The target is a DUF3168 domain-containing protein from Acinetobacter.

Target sequence, possibly one domain of the protein: MLASEICYALLEPHFKCGPHPLPKGEDLSNGYVTYQDISIIPEMAVDGWLGFDQVRVQVNVFNHQSLKASQDANQIKKIFTKQNSYSGCVVIGQRSDFDTETMLYVQQIDFYLTQSDSC

Starting nanobody, numbered sequentially along the chain: QVQLVESGGGPVEAGGSLRLSCAASGRTSSIVLMAWFRQAPGKEREFLSVLKWSSGITSIADSVKGRFTMSRDPAKITVYLQMNGLKPEDTAVYYCAALRSSGRIDLPDTSEWDDWGQGTQVTVSS

This is the structural model for those sequences.
């Protein structure tokens, strides 16, 4: 599964979500979660690609309420790190932001995970 | 460069109301956000509210939501903080701040803000 497919599978049961950037015209009144591949490092052997990549993924939690964005970010860290269905996920870091264009509070969480050609 | 001047502070009884003003001058066309902060004695400066200048859309900190409101007068390049139901805990120096760039910022981080006023004292007696 690709990193983006893993993000969608983990997020979709709990949050309104999609690939970054925020969709235009979407109802954001209950928040939104975006995901984005920041870097991809292919695992290579002498005879080519091993079918695995290490991916740094950025998950952005948008909400009109600062507390709700933080609570959702905590839930996402639990969902990604405590699941056994996909790649093990490691939290790299988190920061709190405010987006001046949308006037939304943002929690940005970076993860490492492995994507594969299989499944 | 933007200059900010707060006014409207002073003594007020608990349960009372007060309206603070912040007038902006200088290169005011560069303003993206205006904000209110406060600093109580011995505490860090606390974010209260923010307004997007172009739209008038606001966001209010949870600690004062329902009691404080932020607004603007576009003709005077002025923002207001309406404070209702004042408590002795609201005693502080109230500051106006401006942001001159777009993007992502950490709202409570005072180093993110470009311009600051001198502050106005609000004292709430019991």
């Amino acid at each position: 599964m690709l990193a983006s497919e893993i993000c969608y599978a983990l997020l979709e049961p709990h949050f309104k979500c999609g690939p970054h950037p925020l969709p235009k015209g979407e109802d954001l009144s209950n928040g939104y979660v975006t995901y984005q591949d920041i870097s991809i490092i292919p695992e290579m052997a002498v005879d080519g690609w091993l079918g695995f990549d290490q991916v740094r993924v950025q998950v952005n939690v948008f909400n009109h309420q600062s507390l709700k964005a933080s609570q959702d970010a905590n839930q996402i860290k639990k969902i990604f790190t405590k699941q056994n269905s996909y790649s093990g996920c490691v939290v790299i870091g988190q920061r709190s932001d405010f987006d001046t264009e949308t006037m939304l509070y943002v929690q940005q969480i970076d993860f490492y995970l492995t994507q594969s050609d299989s499944c | 460069q933007v200059q900010l001047v707060e006014s409207g502070g002073g003594p007020v009884e608990a349960g009372g109301s007060l309206r603070l003003s912040c007038a902006a001058s200088g290169r005011t066309s560069s303003i993206v956000l205006m904000a209110w902060f406060r600093q109580a004695p011995g505490k860090e400066r606390e974010f209260l509210s923010v307004l997007k200048w172009s739209s008038g859309i606001t966001s209010i900190a949870d600690s004062v939501k329902g009691r404080f409101t932020m607004s603007r007068d576009p003709a005077k390049i002025t923002v207001y903080l309406q404070m209702n139901g004042l408590k002795p805990e609201d005693t502080a120096v109230y500051y106006c701040a401006a942001l001159r760039s777009s993007g992502r910022i950490d709202l409570p981080d005072t180093s993110e803000w470009d311009d600051w006023g001198q502050g106005t004292q609000v004292t709430v007696s019991s």

All structures and outcomes here are computed, so a predicted interface, not a measurement, decides how each design ranks.

Round 1 tries I105→Y in the binder's CDR3, with the starting design as the reference. The isoleucine lies against target T100, and its backbone hydrogen-bonds to the backbone of target F98. The variant ranks far lower and is set aside. The model cannot place it on the target with confidence, so there are no new contacts to interpret. One possibility is that a tyrosine ring is too bulky for a position where the two backbones must come close enough to pair.

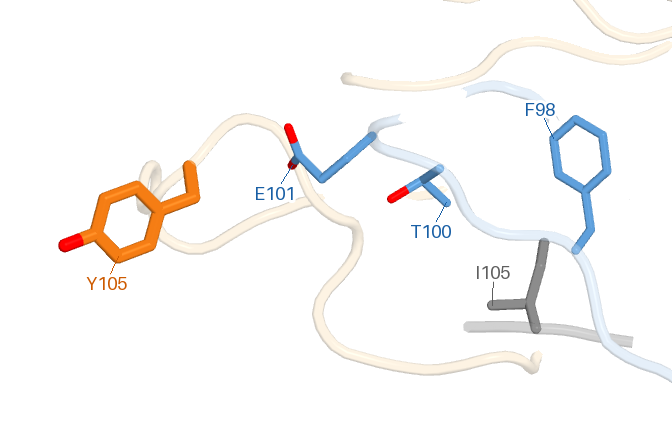
I105→Y laid onto the reference pose near target F98, T100 and E101, with the old side chain in gray, the new one in orange and target residues in blue. The close-ups each come from a single predicted structure, whose polar contacts are dashed; the text counts only contacts that most of the models share.

Round 2 makes L107→Q, further along CDR3, where the leucine rests against the aromatic residues F98 and Y105 of the target. The result is a large predicted loss, and the leucine stays. No reliable arrangement of the complex emerges. Glutamine is close to leucine in size but ends in a polar amide, which is costly to bury without hydrogen-bond partners. This patch of the target probably needs a nonpolar side chain over it.

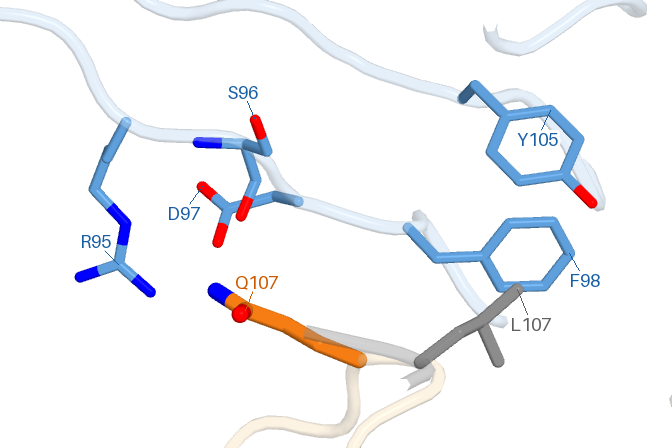
L107→Q laid onto the reference pose, with target R95, S96, D97, F98 and Y105.

Round 3 moves to CDR1 with L33→Y. In the reference, this leucine sits against target T100 and M103. The mutation is predicted to impair binding severely and is not kept. The position of the nanobody becomes too uncertain to show what the tyrosine would touch. A plausible reading is that the space beside the target's T100 loop accepts a leucine but has no room for a longer, rigid ring.

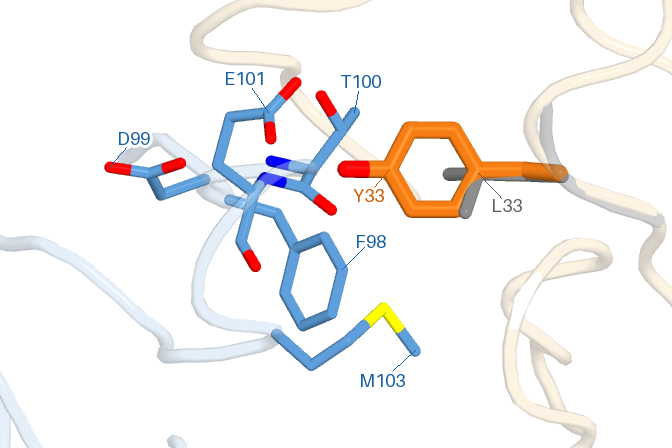
L33→Y laid onto the reference pose, beside target F98, D99, T100, E101 and M103.

Round 4 tests D106→R, a charge reversal in CDR3 at an aspartate that makes no consistent contact with the target. The modelled interaction gets stronger, and the variant becomes the reference. The arginine only grazes target S96 and D97, while binder R104 stops packing against target D99, so direct contacts do little to explain the gain. Electrostatics may be responsible. The target presents an acidic stretch made of D97, D99 and E101, and the mutation replaces a nearby negative charge with a positive one.

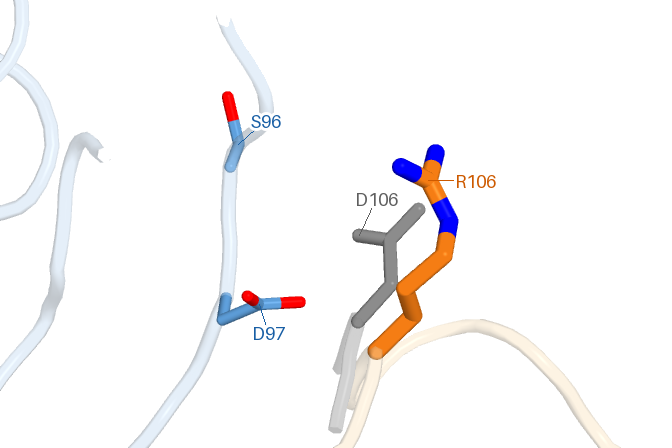
D106→R with target S96 and D97.

Round 5 adds L107→F to the design carrying R106. The leucine being replaced covers target F98 and Y105. This variant ranks higher and takes over as the reference, which now holds D106→R + L107→F. The phenylalanine keeps both aromatic neighbours and extends to target D97, and its backbone forms a hydrogen bond with the backbone of target S96. Elsewhere, binder R104 gains a salt bridge to target D97 and settles against target V106. Binder L33 reaches target F98, while binder I57 loses touch with target M103. The broad ring probably fills the aromatic patch better than leucine does, seating CDR3 more closely along the target's strand.

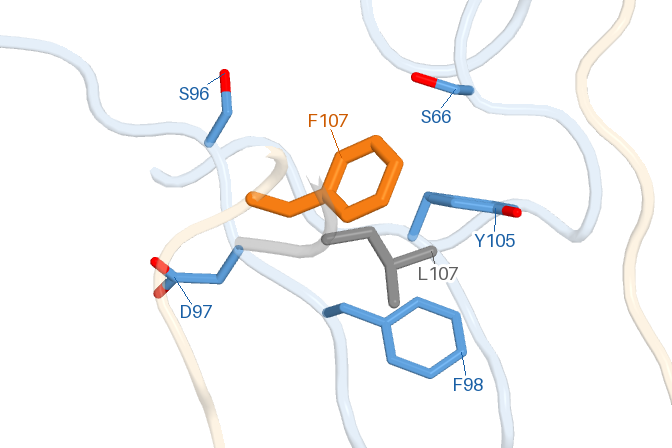
L107→F with the earlier binder laid onto the new pose, showing target S66, S96, D97, F98 and Y105.

Round 6 stays at that position with F107→H, replacing the ring that lies over target D97, F98 and Y105. The modelled interaction becomes much weaker, so phenylalanine is retained. The prediction yields no trustworthy pose for the variant. Histidine is also flat and aromatic, but it is smaller and considerably more polar. Together with the glutamine result, this suggests that a ring alone is insufficient and that the site depends on hydrophobic surface.

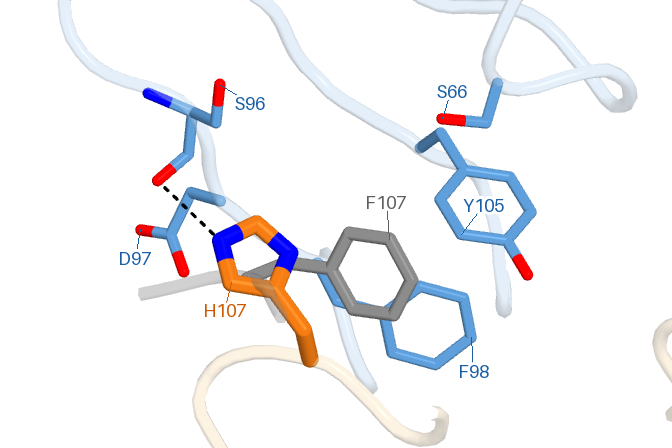
F107→H among target S66, S96, D97, F98 and Y105.

Round 7 introduces R104→S in CDR3. The arginine hydrogen-bonds to target N60 and Q108, lies along target D97 and V106, and forms a salt bridge with that same aspartate. The mutation brings a predicted loss, and the reference stands. Serine makes only glancing contact with target D97, F98 and D99. It can form hydrogen bonds, but it is presumably too short to reach the arginine's partners, and it has no charge to offer the aspartate.

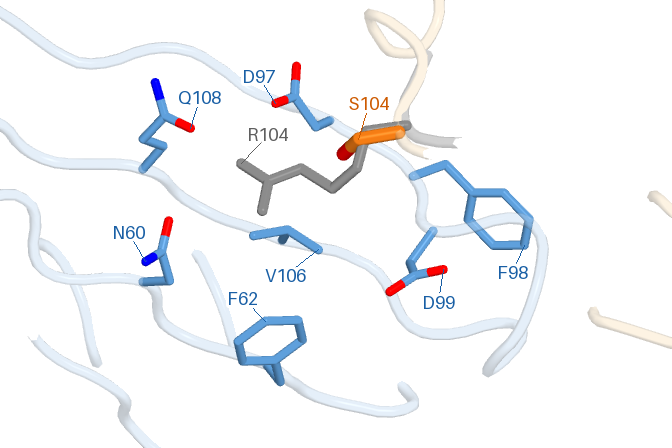
R104→S with target N60, F62, D97, F98, D99, V106 and Q108.

Round 8 examines L99→S, near the start of CDR3, at a leucine that just brushes target T100. The variant ranks lower and is dropped. The serine has no persistent contact with the target, and several other contacts shift. Binder R104 no longer rests on target V106, nor binder I105 on target F98. Meanwhile, binder K52 picks up a hydrogen bond to the backbone of target T100, and binder I57 returns to target M103. The leucine may help hold CDR3 in shape, which would let it matter while contributing little to the interface directly.

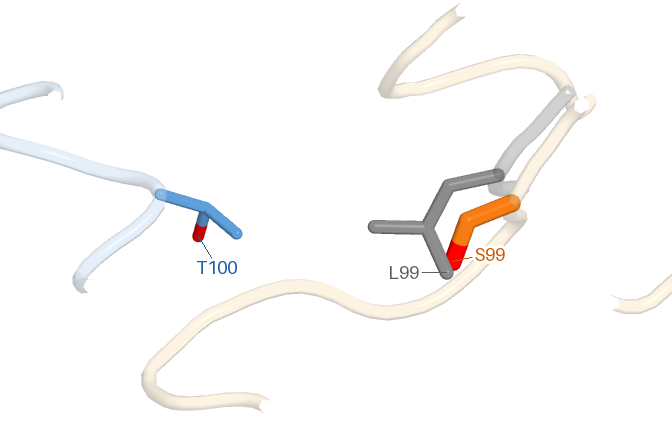
L99→S beside target T100.

Round 9 makes L51→V in CDR2, where the leucine has only marginal contact with target M103. Predicted binding is essentially unchanged, and the reference keeps its leucine. Valine makes the same faint contact. With so little of this residue facing the target, exchanging one aliphatic side chain for a smaller one seems to matter little.

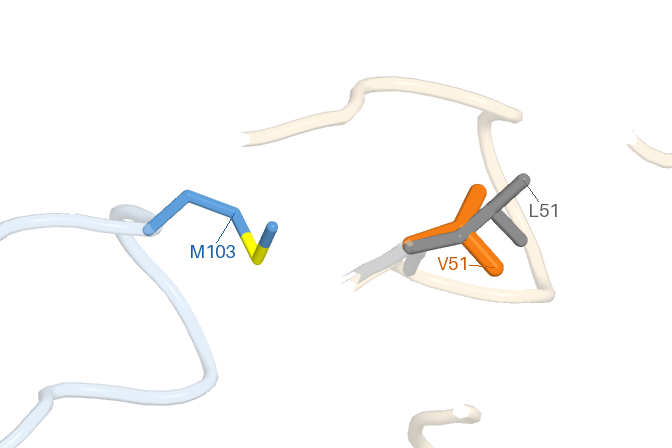
L51→V beside target M103.

Round 10 tries R106→Y. In the current reference, the binder's arginine lies against target R95, which puts like charges close together. The variant ranks far below the reference, and arginine stays. The tyrosine leans on target S96, but binder F107 loses its backbone hydrogen bond to that residue. Binder L33 also comes away from target F98, and binder V50 from target M103. Any relief of repulsion appears to be outweighed by the disturbed backbone pairing, and perhaps by the loss of a positive charge near the acidic stretch. A pair of like charges in a model therefore needs to be judged along with its surroundings.

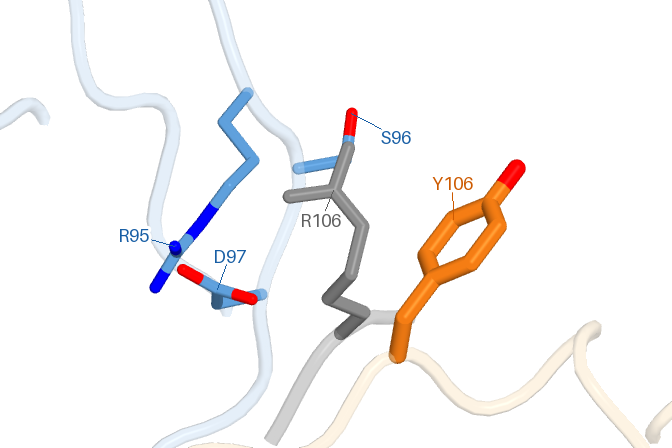
R106→Y with target R95, S96 and D97.

Round 11 places a side chain on a CDR3 glycine with G103→E. The glycine uses its backbone to hydrogen-bond with target T100, including that residue's own backbone. The mutation is predicted to impair binding and is not carried forward. Glutamate only skims target T100, and the glycine's hydrogen bonds are gone. Binder S102 makes a backbone hydrogen bond to the threonine instead, while binder I105 loses its packing on target F98. Glycine probably allows a close approach or a backbone turn that glutamate cannot match, and an added negative charge is unlikely to suit this acidic region.

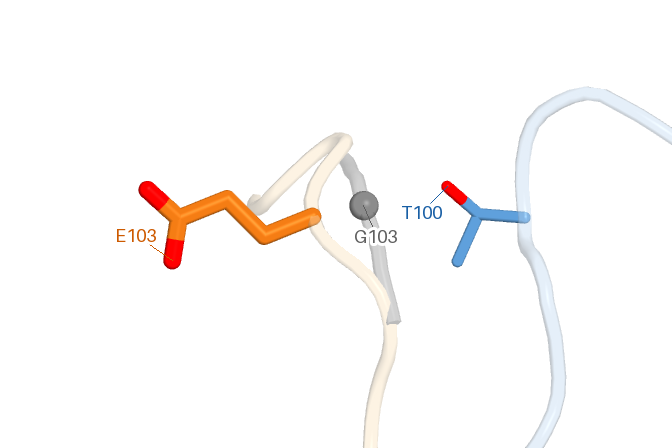
G103→E next to target T100.

Round 12 tests F107→A. The phenylalanine spans target D97, F98 and Y105 and pairs through its backbone with target S96. A large predicted loss follows, leaving the reference as it is. Of those contacts, alanine keeps only the one with target F98. Binder L33 loses its packing on target F98, binder S59 its packing on target Y105, and binder R104 its salt bridge with target D97. New contacts from binder K52 and I105 to target T100 do not compensate. Since alanine is nonpolar too, the comparison suggests that size matters here, and that the ring helps position the residues around it.

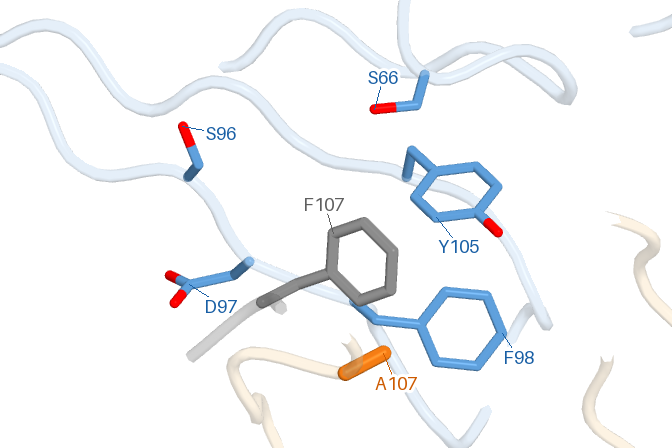
F107→A with target S66, S96, D97, F98 and Y105.

Round 13 makes F107→G, removing the whole side chain that covers target D97, F98 and Y105. The modelled interaction weakens sharply, and the variant is discarded. The model does not settle on a dependable complex. Glycine would leave the aromatic patch uncovered and make the loop more flexible, and either effect could contribute. The substitutions at this position are all consistent with a need for a side chain that is both large and hydrophobic.

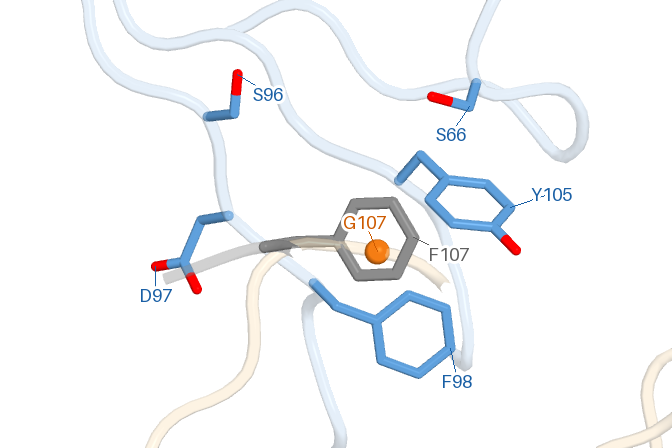
F107→G shown against target S66, S96, D97, F98 and Y105.

Round 14 turns to CDR2 with V50→P, at a valine that contacts target F98 and M103. The design ranks lower, so valine remains. Proline touches the same target residues, but its surroundings change. Binder S59 loses both its hydrogen bond and its packing with target Y105, and binder L33 leaves target F98. Binder F47 now meets target F98 and Y105, and binder D62 meets target Q65. Proline restricts the backbone and lacks an amide hydrogen, so it may distort the binder's strand and tilt this face into a less favorable fit.

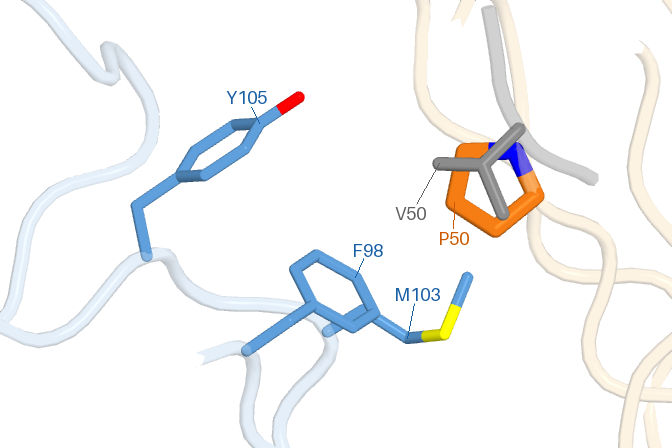
V50→P with target F98, M103 and Y105.

Round 15 tries S101→I in CDR3, where the serine lightly touches target T100. The variant ranks about level with the reference and is not adopted. Isoleucine likewise makes only slight contact with the threonine. The position seems to lie at the edge of the interface, where extra hydrophobic bulk finds nothing to fill and nothing to clash with.

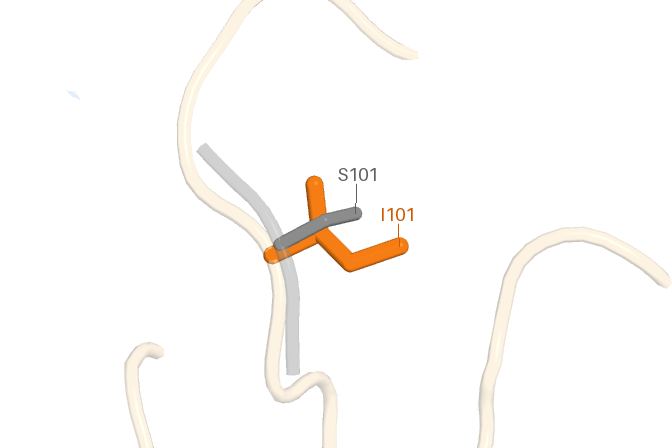
S101→I, with no target residue close enough to be drawn.

The best design overall is the reference established in round 5, D106→R + L107→F. It ranks far above the starting nanobody, and its interface is predicted with confidence.

Final sequence: QVQLVESGGGPVEAGGSLRLSCAASGRTSSIVLMAWFRQAPGKEREFLSVLKWSSGITSIADSVKGRFTMSRDPAKITVYLQMNGLKPEDTAVYYCAALRSSGRIRFPDTSEWDDWGQGTQVTVSS

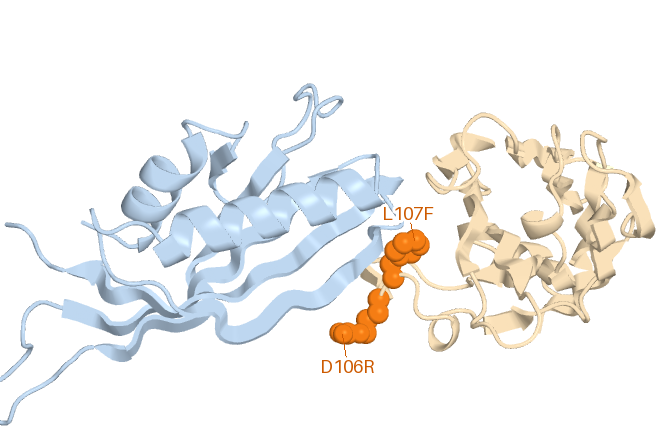
The whole final complex, with the target in pale blue, the binder in pale orange and the side chains from D106→R + L107→F as orange spheres.

The predictions favor a binder whose CDR3 runs along the target from S96 to T100 and pairs with its backbone: binder G103 with target T100, binder I105 with target F98, and binder F107 with target S96. The clearest side-chain preference is at binder position 107, which needs a large hydrophobic group over target F98 and Y105. Phenylalanine ranks highest of those tried, and leucine is serviceable. Arginine is favored at binder position 104, where it reaches target N60, Q108 and D97. It is also favored at 106, possibly because its charge suits the acidic surface despite the nearby target R95. Glycine at 103 and isoleucine at 105 are worth keeping in the binder, although each is compared with only one alternative.

Around that loop, the predictions favor aliphatic side chains at binder L33 and V50, which together cover target F98, T100 and M103, and at binder L99, which may support the loop. Binder K52, S59 and D62 add modelled hydrogen bonds to the target's E101 backbone, Y105 and L67 backbone, respectively, but no mutation tests their importance. Binder positions 51 and 101 accept the substitutions tried without a predicted gain. The changes to avoid in the binder are small or polar residues at 107, tyrosine at 33, 105 or 106, acidic residues at 103 or 106, shortening to serine at 99 or 104, and proline at 50.